How does a nanobody grip helices whose exposed face is rich in alanine? The target, a stress-response A/B barrel domain-containing protein from Gammaproteobacteria, presents small nonpolar side chains with polar and charged ones close by, so a binder has to suit both. All structures and outcomes here are computed, and none has been measured.

Target sequence: MIRHILLIAFKPDTKPARIDAVRTAFLAIPHQVSGVTAVEWGENDSPEGRDDGFTHTVLMTFADEAARQRYLPHPDHDALKAIFRPVLARIIVLDYTLQAGDAVTV

Starting nanobody: EVQVVESGGGLVQPGGSLRLSCAASGFPSGIIPLLYGWYRQAPGNQHERVAIIYDDGDTDYPDSVKGRFTISRDNAKNTGYLQMNSLKSEDTAVYYCATLIALSSTPAKFYWGQGTQVTVSS

The two are predicted to dock like this:
């Protein structure tokens, strides 16, 4: 299971409708790409003052490496990038493969 | 079923013009696509954004086509258009239309056309 984490800062004065189109396209991905098992969209509400100006996050889950490899060249991924990149000021992308023993659920 | 059909591709000389059409159908009246997007792909490459028009009329173009290409939409006909002027050999590609459509009963998704070949050659 692979986690794909995006921290997003949009360009100043980006219209809310453009942000909503990006959100909509991200949330569509699990329905279009086999093995993308979850997508979450979040507006940053951290009270700690350590967010470095990032305003939004996306958490995407791949079942396995094969799912990530289907996603990367997928036409829907290209279409998403086409609406996303023009309004993107900054992004951090971090991926990790969840290992046995690296998660606790209570 | 939602369908997207492109037309208007062909062979043209450098400096020439083509107009591509993207007809969307198969969804209830009163729903309009959130956007029409034109993308192009040369062999072995990812889809390159060419033009996007949103439902509020906003447009977006990469620098490589600004001033040469114009996207428009006719919501009464559920059709998007790409006017391509001053065509160059580097514009040669398969051109795809995609629409983002939200139905009341399903999550929004992209619907793609089959692609239409544009060849710019002397």
């Amino acid at each position: 299971m692979i986690r794909h984490i995006l921290l997003i800062a949009f360009k100043p004065d980006t219209k809310p409708a453009r942000i909503d189109a990006v959100r909509t396209a991200f949330l569509a991905i699990p329905h279009q790409v086999s093995g993308v098992t979850a997508v979450e969209w979040g507006e940053n509400d951290s009270p700690e003052g350590r967010d470095d100006g990032f305003t939004h996050t996306v958490l995407m889950t791949f079942a396995d490496e094969a799912a990530r490899q289907r996603y990367l060249p997928h036409p829907d991924h290209d279409a998403l990038k086409a609406i996303f990149r023009p309004v993107l000021a900054r992004i951090i992308v971090l991926d990790y493969t969840l290992q046995a023993g690296d998660a606790v659920t209570v | 079923e939602v369908q997207v059909v492109e037309s208007g591709g062909g062979l043209v000389q450098p400096g020439g013009s083509l107009r591509l059409s993207c007809a969307a159908s198969g969804f209830p009246s009163g729903i309009i696509p959130l956007l029409y997007g034109w993308y192009r792909q040369a062999p072995g490459n990812q889809h390159e954004r060419v033009a996007i028009i949103y439902d509020d009329g906003d447009t977006d173009y990469p620098d490589s086509v600004k001033g040469r290409f114009t996207i428009s939409r006719d919501n009464a006909k559920n059709t998007g258009y790409l006017q391509m002027n001053s065509l160059k050999s580097e514009d040669t590609a398969v051109y795809y239309c995609a629409t983002l459509i939200a139905l009341s009963s399903t999550p929004a998704k992209f619907y793609w056309g089959q692609g239409t070949q544009v060849t710019v050659s002397s």

Numbering runs sequentially along each chain, not by an antibody scheme, and every edit is to the binder.

## Design 1

What do D58Q and F110R do? Binder D58, in CDR2, forms salt bridges with target K15 and R18, while F110, in CDR3, rests on target A25, D76 and A79.

Prediction: The design greatly underperforms the start, and no reliable pose emerges. Lost charge pairing or arginine among alanines could be responsible.

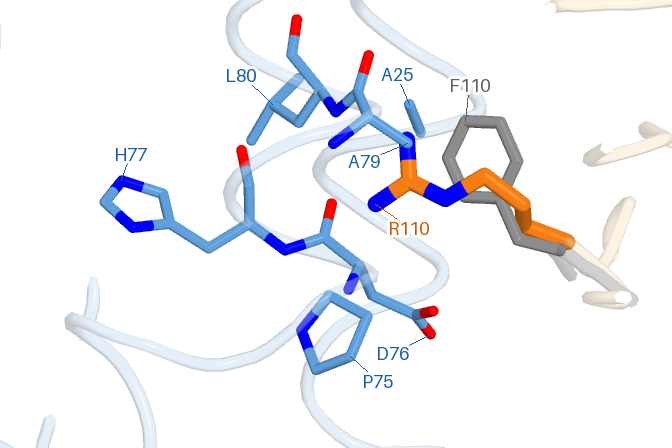
F110R overlaid on the earlier pose near target A25, D76 and A79, with the old side chain gray, the new one orange and target residues blue. The close-ups each come from a single predicted structure, whose polar contacts are dashed; only those that persist from model to model count as bonds in the text.

## Design 2

What about F110Y alone, adding a hydroxyl to the ring against target A25, D76 and A79?

Prediction: Computed affinity is far lower. The binder sits differently, with Y110 touching target P75 and A79 and hydrogen-bonding to the P75 backbone. The original seat probably accommodates a hydroxyl poorly.

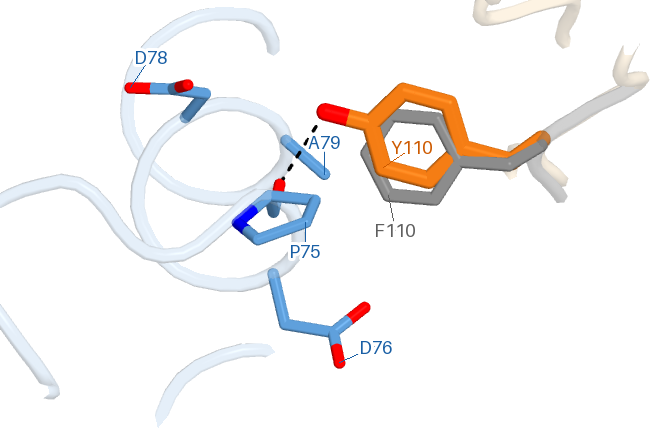
F110Y near target P75 and A79, with the old binder overlaid on the new pose.

## Design 3

How do I52W, T59Y and D60W fare in CDR2? Binder I52 touches target A82 and I83, T59 has no steady partner, and D60 meets target P86.

Prediction: They underperform badly in silico, leaving the pose uncertain. Three large rings may crowd this region.

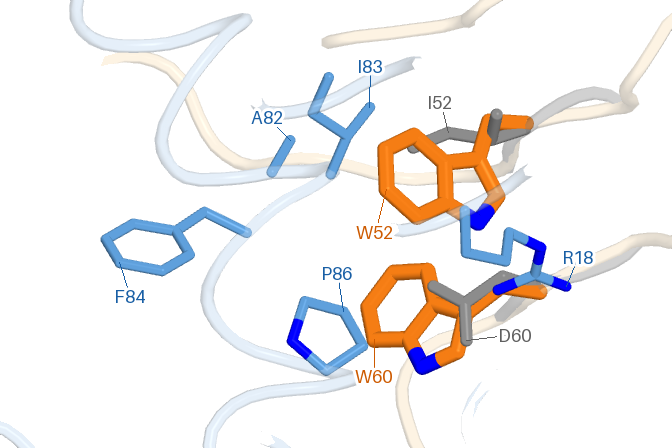
I52W and D60W overlaid on the earlier pose near target A82, I83 and P86.

## Design 4

What follows from Y54Q, which replaces a CDR2 ring lying against target R18?

Prediction: Expected affinity is much lower, with no dependable pose. Glutamine may offer too little nonpolar surface.

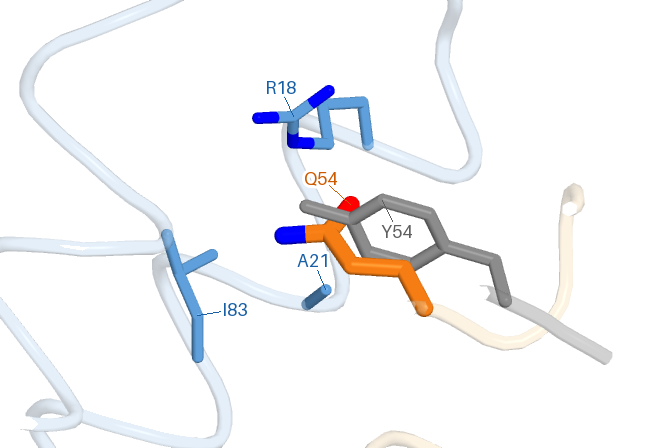
Y54Q beside target R18, A21 and I83.

## Design 5

What if I52F, D60T and F110R come together? Binder I52 contacts target A82 and I83, D60 contacts target P86, and F110 covers target A25, D76 and A79.

Prediction: This design falls far below the start in silico and cannot be placed reliably. F110R, shared with design 1, is a suspect but is never tested alone.

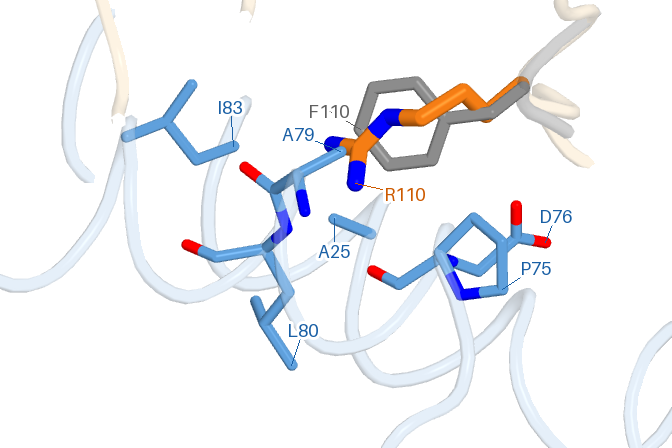
F110R overlaid on the earlier pose near target A25, A79 and I83.

## Design 6

What comes of D56S, D58G and L100Y? Binder D56 grazes target K15, D58 pairs with target K15 and R18, and L100, in CDR3, leans on target T24.

Prediction: Modelled affinity is far lower and the pose is unresolved, so the start remains the best design so far. Lost charges or added bulk might explain it.

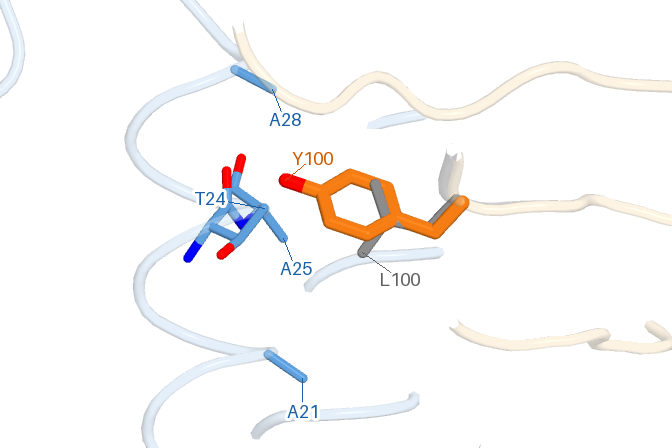
L100Y overlaid on the earlier pose near target A21, T24 and A25.

## Design 7

What do L34Q and P107K change? Binder L34, in CDR1, only brushes target T24, and P107, in CDR3, sits against target H31.

Prediction: The pair outperforms the start in silico and is carried forward. Binder Q34 presses against target T24 and hydrogen-bonds to it, while K107 hardly reaches target H31. Binder D56 gains target A17 and L100 gains target A21 and A25, but framework H47 loses target P75 and D78. Either edit could be behind the gain.

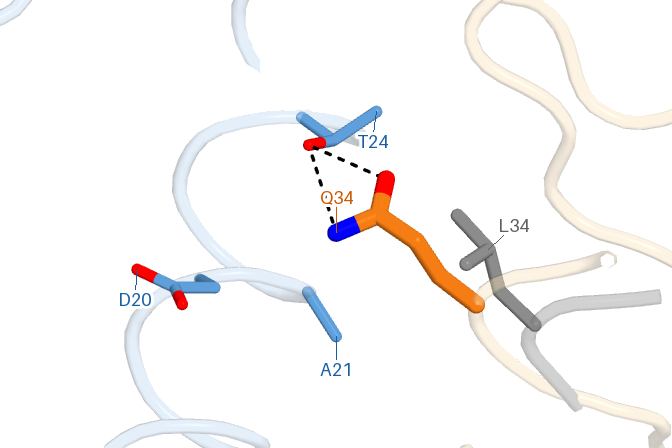
L34Q beside target D20, A21 and T24.

## Design 8

What happens with A102R, where the CDR3 alanine scarcely reaches target T24?

Prediction: Computed affinity is about unchanged, and the edit is not kept. Binder R102 forms a salt bridge with target D20 and a hydrogen bond with T24, but repulsion from nearby target R23 may offset them.

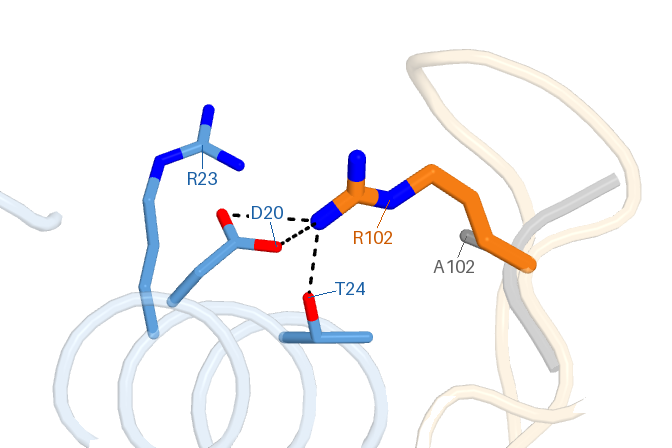
A102R beside target D20, R23 and T24.

## Design 9

How do Q34N and F110S compare? Binder Q34 touches and hydrogen-bonds to target T24, and F110 lies on target A25, D76 and A79.

Prediction: In silico, they underperform the best design so far. Binder N34 still touches target T24 and bonds to D20, while S110 makes only a backbone hydrogen bond to target Q32. Losing the ring's packing plausibly outweighs these bonds, though the edits are not separated.

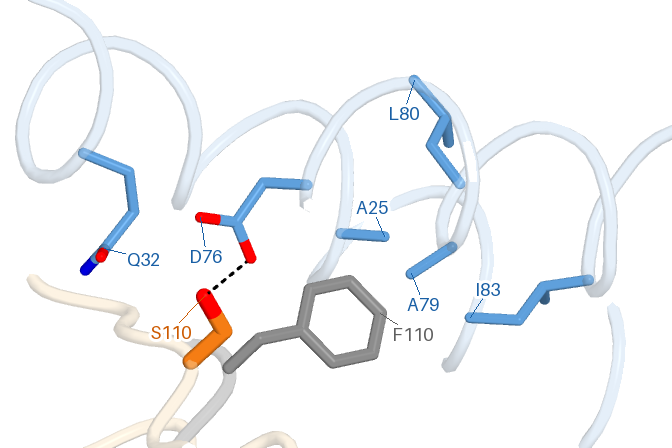
F110S among target A25, Q32, D76 and A79.

## Design 10

What about Y54F with A102D? Binder Y54 now contacts target R18, A21 and I83, while A102 grazes target T24.

Prediction: Expected affinity holds level, and neither edit is adopted. Both new residues keep the old contacts, suggesting that the tyrosine hydroxyl is dispensable.

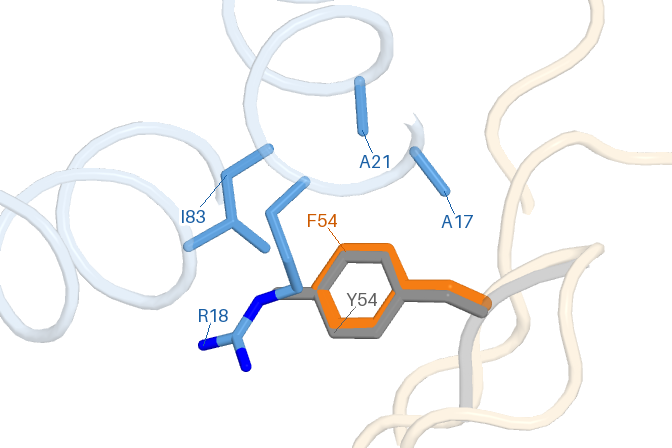
Y54F beside target R18, A21 and I83.

## Design 11

What does Y54K do where the ring meets target R18, A21 and I83?

Prediction: It underperforms by a wide margin and yields no trustworthy pose. A positive charge probably suits neither the nonpolar patch nor neighbouring target K15 and R18.

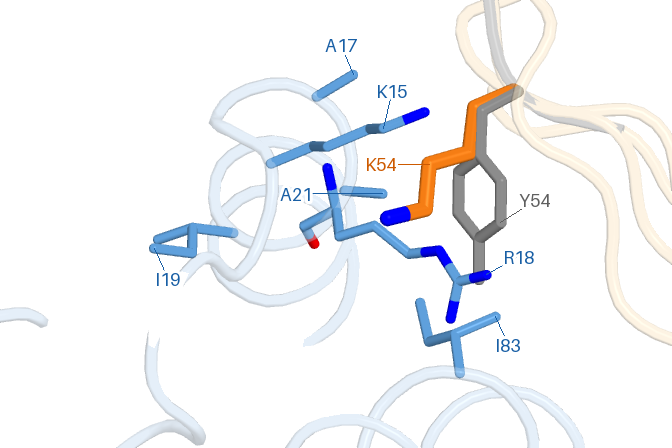
Y54K overlaid on the earlier pose near target K15, R18, A21 and I83.

## Design 12

What follows from T106L, at a CDR3 residue whose backbone hydrogen-bonds to target H31?

Prediction: The design matches the best design so far in silico and is set aside. The bond persists, as is reasonable for one made by the main chain.

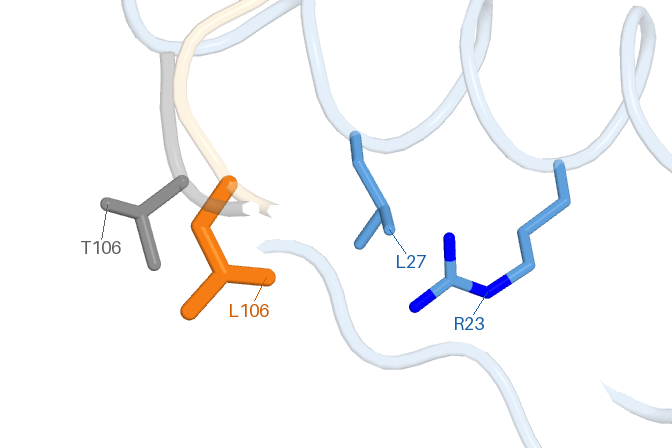
T106L near target R23 and L27.

## Design 13

How do Q34L and K109G fare? Binder Q34 touches and bonds to target T24, and K109, in CDR3, rests against target Q32.

Prediction: Modelled affinity is much the same, so design 7 stays. Binder L34 contacts target T24, G109 skims target A28 and Q32, and F110 gains target L80. The glutamine's hydrogen bond appears inessential, although the two edits could offset each other.

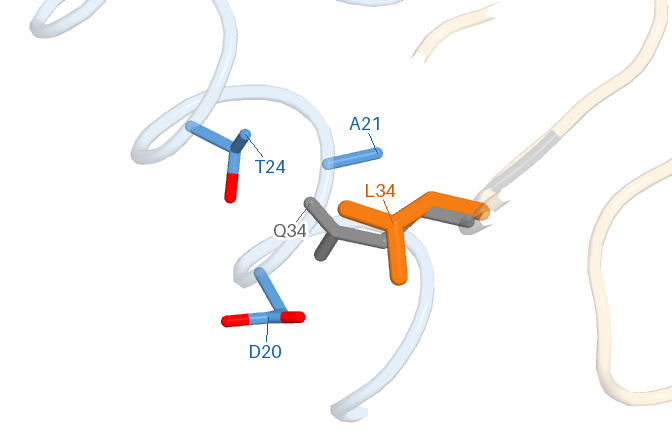
Q34L beside target D20, A21 and T24.

## Design 14

What happens when Y54I puts a branched side chain in place of the ring on target R18, A21 and I83?

Prediction: Computed affinity is higher, making this the best design so far. Binder I54 lies against target A17 and R18, and F110 reaches target I83, although binder D58 loses its salt bridge to target K15 and L100 loses target A21. A compact nonpolar residue may let the surfaces settle together better.

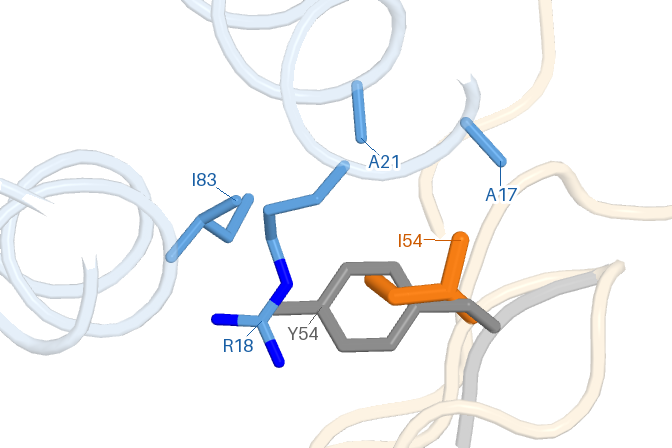
Y54I beside target A17, R18, A21 and I83.

## Design 15

What do Q34L, A102R and K109M do together? Binder Q34 now hydrogen-bonds to target D20 and T24 and touches A21 and T24. Binder A102 grazes target T24, and K109 touches and bonds to target Q32.

Prediction: The trio outperforms design 14 in silico and is kept. Binder L34 covers target A21 and T24, R102 pairs with target D20 and bonds to T24, and M109 lies along target H31 and Q32. Binder F110 gains target A28 and a backbone bond to Q32, while I54 loses target A17 and R18. Arginine may take over glutamine's polar role, but no single edit can be credited.

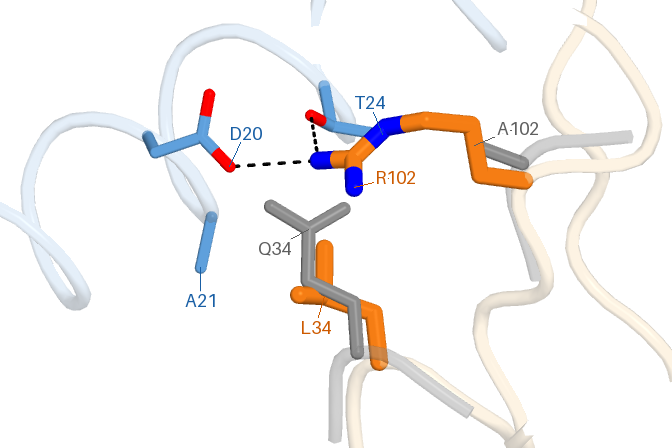
Q34L and A102R beside target D20, A21 and T24.

## Design 16

What comes of D58F, D60N and M109G? Both binder aspartates now form salt bridges with target R18, D60 also touches target P86, and M109 contacts target H31 and Q32.

Prediction: Expected affinity is far lower. Binder F58 rests on target R18 and P86, while N60 and G109 make only glancing contact. Losing both salt bridges is a likely cause, perhaps compounded by the missing methionine.

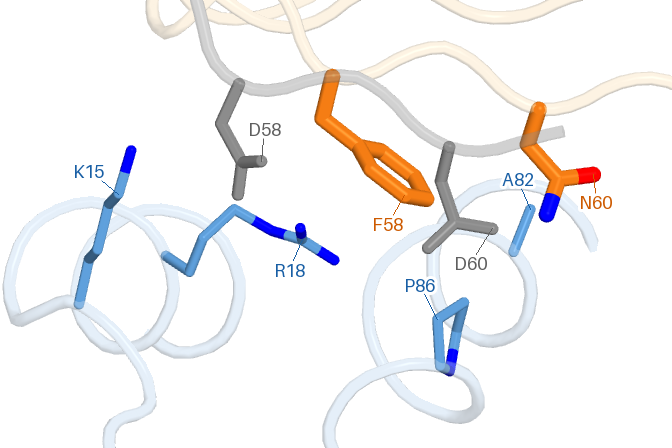
D58F and D60N near target R18, A82 and P86.

## Design 17

What does D58E do by lengthening an acid paired with target R18?

Prediction: It performs about like design 15 in silico and is not retained. Binder E58 keeps the salt bridge, and both it and I54 lie against target R18. Charge seems to matter more than length here.

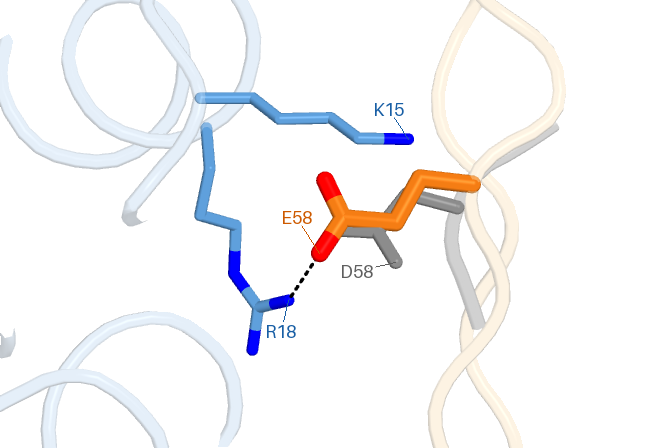
D58E beside target K15 and R18.

## What the predictions favor

Design 15 is the best overall, with far higher predicted affinity than the start. It carries Y54I, A102R, P107K and K109M, with position 34 back at leucine.

Final nanobody: EVQVVESGGGLVQPGGSLRLSCAASGFPSGIIPLLYGWYRQAPGNQHERVAIIIDDGDTDYPDSVKGRFTISRDNAKNTGYLQMNSLKSEDTAVYYCATLIRLSSTKAMFYWGQGTQVTVSS

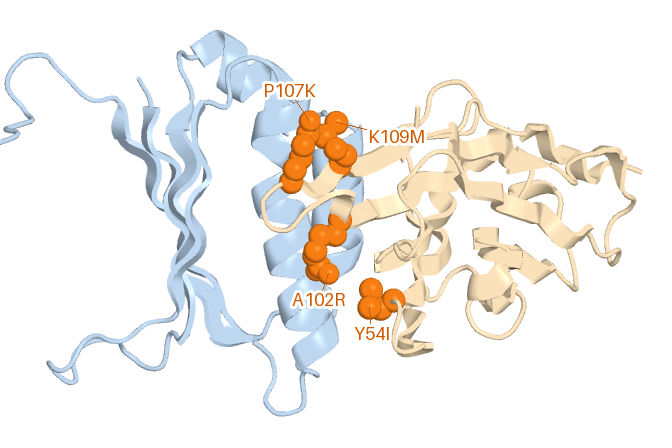
The final complex, with the target pale blue, the binder pale orange and side chains that differ from the start as orange spheres.

The predictions favor nonpolar cover for the target's alanines. Binder F110 spans target A25, A28, D76, A79 and I83. Binder L35, Y39, R49, I52 and W112 line the target helix from P75 to I83, while binder L34 and L100 sit around target T24. At binder position 54, isoleucine is preferred and aromatic rings are tolerated, although the final contacts do not explain the preference.

Around that core, they favor acids at binder 58 and 60 facing target R18, with either aspartate or glutamate at 58. Binder R102 facing target D20, and binder K107 and M109 beside target H31, belong to favorable combinations, but none is shown to help alone.

The changes to avoid are glutamine or lysine at binder 54 and even an added hydroxyl on F110. On the weaker evidence of combined edits, the predictions also disfavor arginine or serine at 110, large rings at 52 or 100, and removing the acids that face target R18.